# Mutating a minibinder against endonuclease YncB

The target was the thermonuclease-family endonuclease YncB from Desulfovibrio.

Target sequence: MSRGKFCAVLLLGLLAASNAAAKAREGYVLHVEDGNTVTIAYAPEGTQPDAVLRFYGIEAPTLQQPLGPEARARLAALMPVGTKVSVDPVGESEDGPLVAIVQVGGTSVNYQLVMEGLAWVDRQRCRAVFCRRWYIQEHQAVLERRGIWGLNIGTPPWQWGR

Starting binder sequence: MVSDAMTRDELIDRAESLFRQLGISDPIEIAWKMYMITGGRAASADAATDDDLRRFVRALERALDYVENGDGESADPRKAPLMVIDELDE

All structures and binding changes described here were computed, not measured.

## G39->N

The binder's G39 sat in a loop and only grazed the target's R123, Q124 and R127. G39->N probably made little difference to binding. N39 brushed the same residues, so the added amide apparently found no useful partner. The starting design was retained.

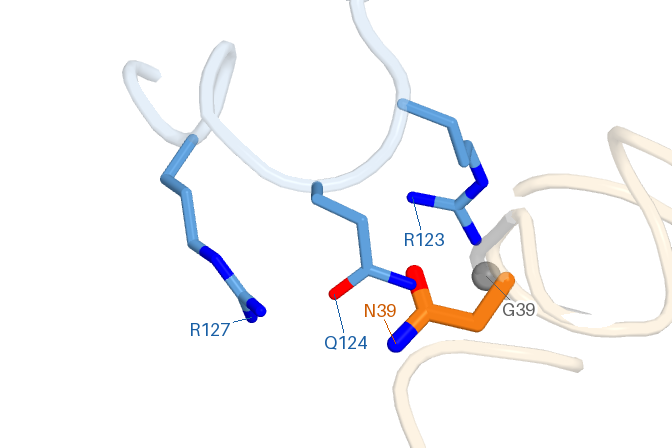
G39->N with the old residue in gray, the new side chain in orange and the target's R123, Q124 and R127 in blue. Each close-up shows one of several predicted models, with close polar atoms joined by dashes; the text goes by what most predictions agree on, which may be fewer bonds.

## E87->N

E87, in the binder's helix 4, had no consistent contact with the target. For the E87->N mutant, binding probably stayed about the same. N87 did not engage the target either, which suggested that the charge here mattered little to the interface. The mutation was not kept.

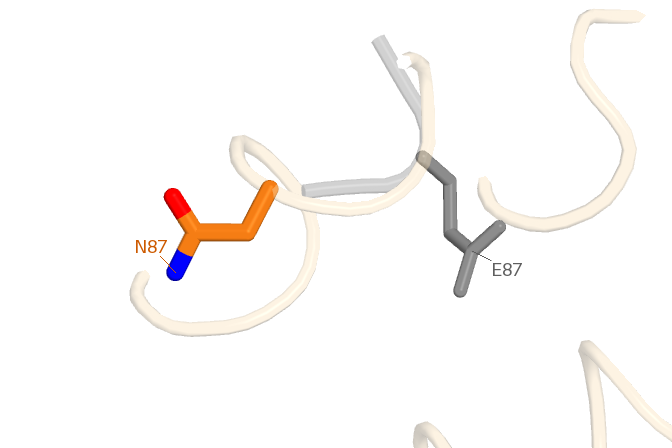
E87->N, with the old binder laid onto the new pose and no target residue near enough to draw.

## E29->R and D86->A

E29 in binder helix 2 lightly touched the target's H139, V142 and L143, while D86 in helix 4 grazed the target's R132. Swapping in E29->R and D86->A was predicted to leave a weaker binder. The mutant could not be placed reliably on the target, so no contacts explained the result, and neither mutation could be blamed alone. Both were dropped.

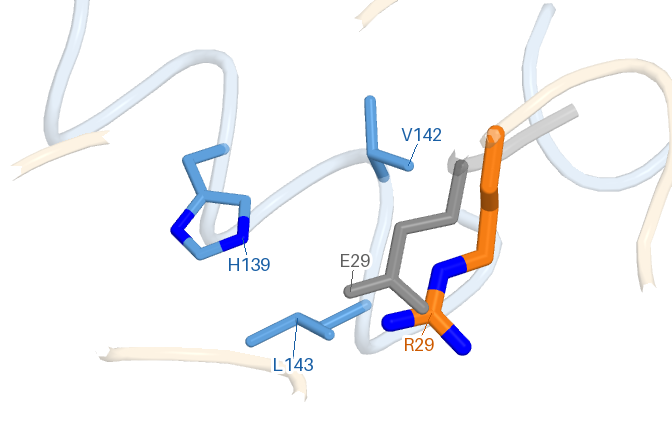
E29->R beside the target's H139, V142 and L143.

## Y35->M

This mutant replaced Y35 in binder helix 2, which rested against the target's R123 and W158. Predicted binding was diminished by Y35->M, and the bound arrangement was uncertain. A flat ring can stack against arginine and tryptophan, and flexible methionine may have been a poor substitute. Tyrosine stayed.

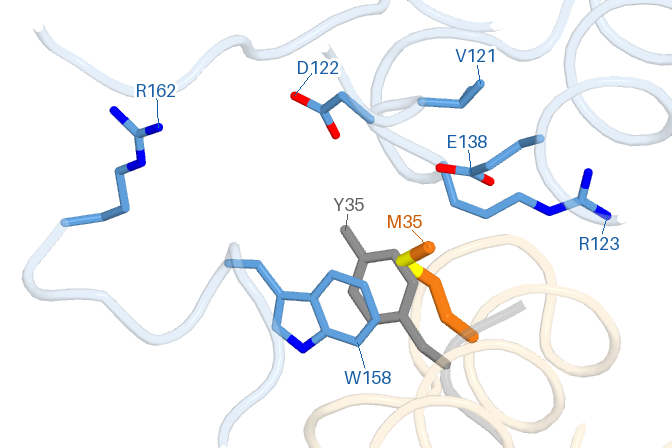
Y35->M among the target's V121, D122, R123, E138, W158 and R162.

## M36->L

M36 in binder helix 2 lay against the target's R123 and Y135, and its backbone hydrogen-bonded to that arginine. M36->L probably impaired binding. No dependable complex emerged, so any explanation was tentative: leucine is also hydrophobic, but its shorter, branched shape may not have fitted the same space. Methionine was retained.

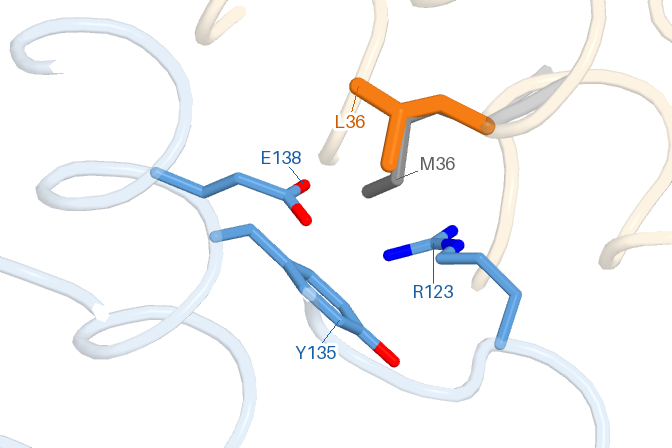
M36->L with the target's R123, Y135 and E138.

## W32->I and L88->E

W32 in binder helix 2 nestled among the target's E138, H139, V142, W149 and W158, hydrogen-bonding to the glutamate. L88 in helix 4 only skimmed the target's R123. For the mutant with W32->I and L88->E, binding probably deteriorated. Its placement on the target was unreliable. Loss of the broad indole ring was a plausible cause, although the two effects could not be separated. Neither mutation was kept.

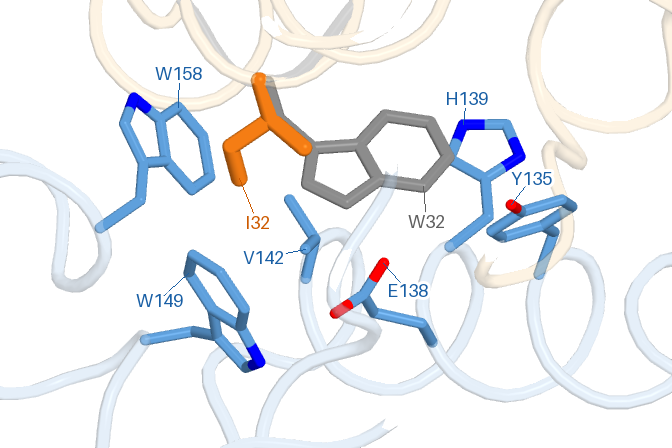
W32->I, with the mutant laid onto the earlier design's pose, near the target's Y135, E138, H139, V142, W149 and W158.

## D86->F

The binder's D86, in helix 4, made only a glancing contact with the target's R132. Swapping in D86->F was predicted to give a far stronger binder.

F86 settled against the target's R132, Y135 and I136, and elsewhere the binder's E29 came to rest on the target's L143. An aromatic ring, a branched hydrocarbon and the long stem of an arginine offer a largely nonpolar surface, which phenylalanine probably covered much better than a short, charged aspartate. This mutant became the best design so far.

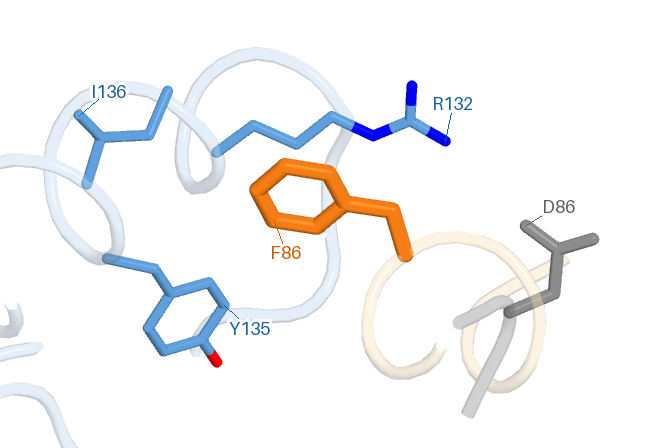
D86->F with the target's R132, Y135 and I136.

## F19->L

This mutant altered F19 in binder helix 1, which made no lasting contact with the target. Relative to the D86->F design, predicted binding was essentially unaffected by F19->L. L19 also stayed out of the interface, the likely reason for the neutral result. The mutation was not carried forward.

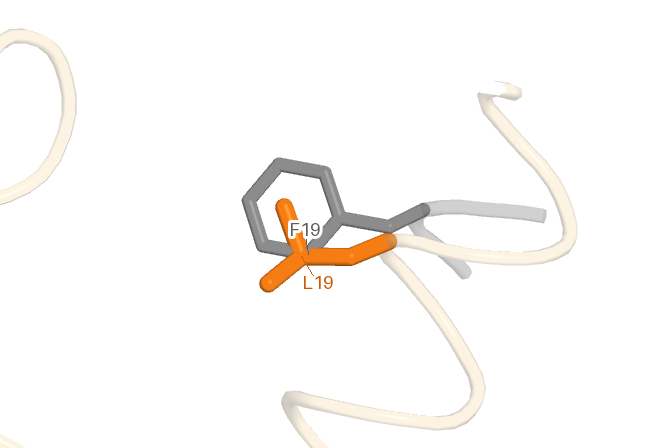
F19->L, with no target residue close enough to be shown.

## K33->A and K79->R

In the best design so far, K33 in helix 2 hydrogen-bonded to the target's H139, which K79 in helix 4 just brushed. Together, K33->A and K79->R probably impaired binding severely.

A33 no longer held on to the target, while R79 leaned on the target's L143. The binder's E29 lost its packing against that leucine, and the binder's R78 lost its backbone hydrogen bond to the target's H139. A looser grip around the histidine may have been responsible, but neither mutation was tested alone. Both were discarded.

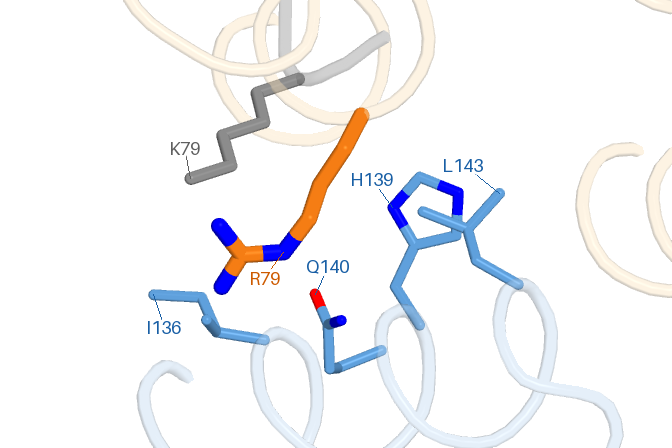
K79->R near the target's I136, H139, Q140 and L143.

## L82->M

L82 in binder helix 4 sat against the target's I136 and H139. For the L82->M mutant, binding probably deteriorated sharply. M82 kept both contacts and also reached the target's Y135, but the backbone of the binder's R78 lost its hydrogen bond to the target's H139. The longer side chain may have unsettled the local fit, though the contacts hardly explained so large a loss. Leucine stayed.

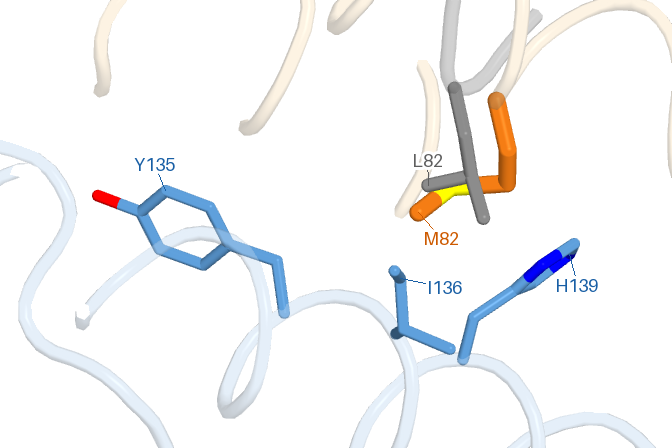
L82->M with the target's Y135, I136 and H139.

## W32->Y

The binder's W32 still hydrogen-bonded to the target's E138 and lay against it and H139, V142, W149 and W158. Swapping in W32->Y was predicted to leave a much weaker binder.

Y32 kept all those partners and the hydrogen bond. Elsewhere, however, the binder's E29 and L82 lost their packing against the target's L143 and I136, respectively. As isoleucine may have done earlier, the smaller side chain possibly underfilled the site: touching the same residues need not mean fitting them equally well. Tryptophan was retained.

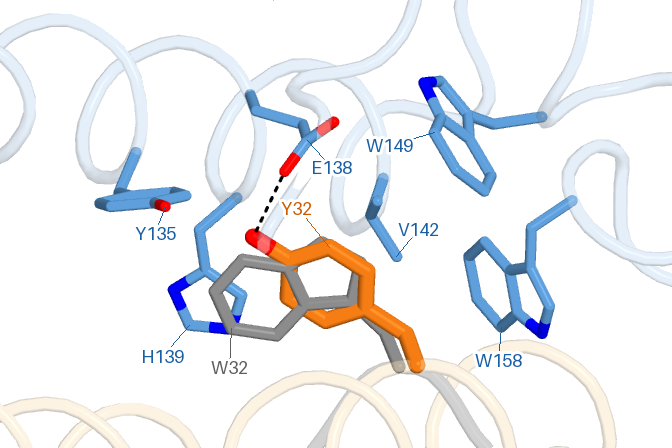
W32->Y among the target's Y135, E138, H139, V142, W149 and W158.

## K33->Y

This mutant replaced the binder's K33, the helix 2 lysine that hydrogen-bonded to the target's H139. Predicted binding was enhanced by K33->Y.

Y33 both hydrogen-bonded to the histidine and pressed against it, and the binder's E29 gained a hydrogen bond to it too. These gains apparently outweighed losing the backbone bond from binder R78 to that histidine and the contact of binder W32 with target W149. Tyrosine probably suited the spot by combining a polar tip with a broad ring. K33->Y joined D86->F in the best design so far.

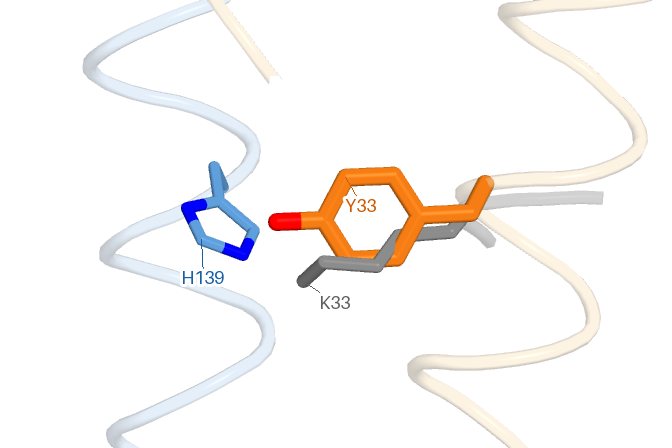
K33->Y beside the target's H139.

## M36->I and F86->N

The binder's M36 lay against the target's R123 and Y135, and its F86 covered the target's R132, Y135 and I136. Each also hydrogen-bonded through its backbone to the arginine it touched. Together, M36->I and F86->N probably impaired binding.

I36 preserved methionine's contacts, but N86 merely grazed the target's R132 and I136. New contacts from the binder's W32 and I85 to the target's Y135 apparently did not compensate. Losing the phenyl ring seemed the likelier cause, though isoleucine could have contributed. Both mutations were dropped.

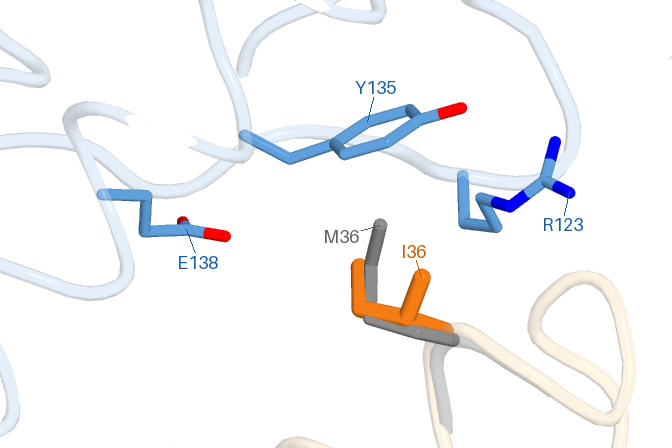
M36->I with the target's R123, Y135 and E138.

## M36->K

The binder's M36 placed an uncharged side chain against the target's R123 and Y135. For the M36->K mutant, binding probably deteriorated greatly.

K36 formed a salt bridge with the target's E138 and a hydrogen bond to the backbone of its V121, while the binder's W32 and A43 gained contacts with the target's W149 and Q159, respectively. However, K36 stopped packing against the target's R123, keeping only the backbone bond, and the binder's Y35 lost its hydrogen bond to that arginine's backbone. Stripping water from a charged lysine may have cost more than the new bonds repaid. Methionine stayed.

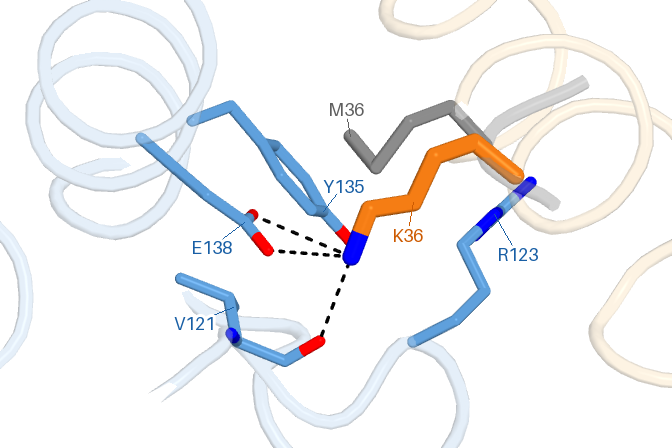
M36->K with the target's V121, R123, Y135 and E138.

## A43->L and M83->L

A43, in a binder loop, rested on the target's W158. M83 in helix 4 had no stable target contact in the best design so far. Swapping in A43->L and M83->L was predicted to give a stronger binder.

L43 still lay on the tryptophan, and its backbone now hydrogen-bonded to the target's W158 and Q159. L83 remained disengaged, but nearby the binder's I85 packed against the target's Y135 and the binder's D89 hydrogen-bonded to it. Better seating of the loop, of helix 4 or of both could have explained the gain, so neither mutation earned sole credit. Both were kept.

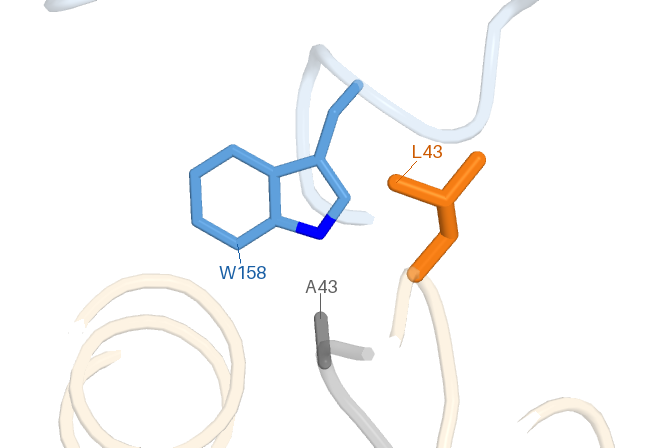
A43->L beside the target's W158.

## The resulting design and what the predictions favored

The best design overall carried K33->Y, A43->L, M83->L and D86->F, and was predicted to bind far better than the starting design, with a confidently modelled interface.

Final binder sequence: MVSDAMTRDELIDRAESLFRQLGISDPIEIAWYMYMITGGRALSADAATDDDLRRFVRALERALDYVENGDGESADPRKAPLLVIFELDE

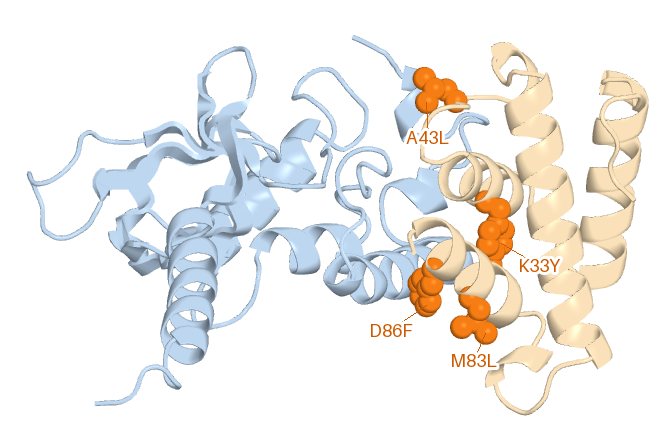
The whole final complex, with the target in pale blue, the binder in pale orange and side chains that differ from the start as orange spheres.

Binder helix 2 carried the core of the interface. There the predictions favored tryptophan at 32 for the site around the target's E138, H139, V142 and W158, and tyrosine at 33 to both cover and hydrogen-bond to the histidine. They also favored tyrosine at 35 and unbranched, uncharged methionine at 36, both against the target's R123.

In helix 4, they favored leucine at 82 and especially phenylalanine at 86, on the target's R132, Y135 and I136. Leucine at loop position 43, on the target's W158, was supported only together with leucine at 83. The binder's acidic D26, D89 and E90 formed modelled salt bridges with target arginines, though none was tested by mutation.

The predictions argued against shrinking W32, removing the ring of Y35, putting leucine or lysine at 36, or putting methionine at 82. Overall, they favored keeping the closely fitted core and adding aromatic side chains beside it, where the target's helical surface offered room for more packing.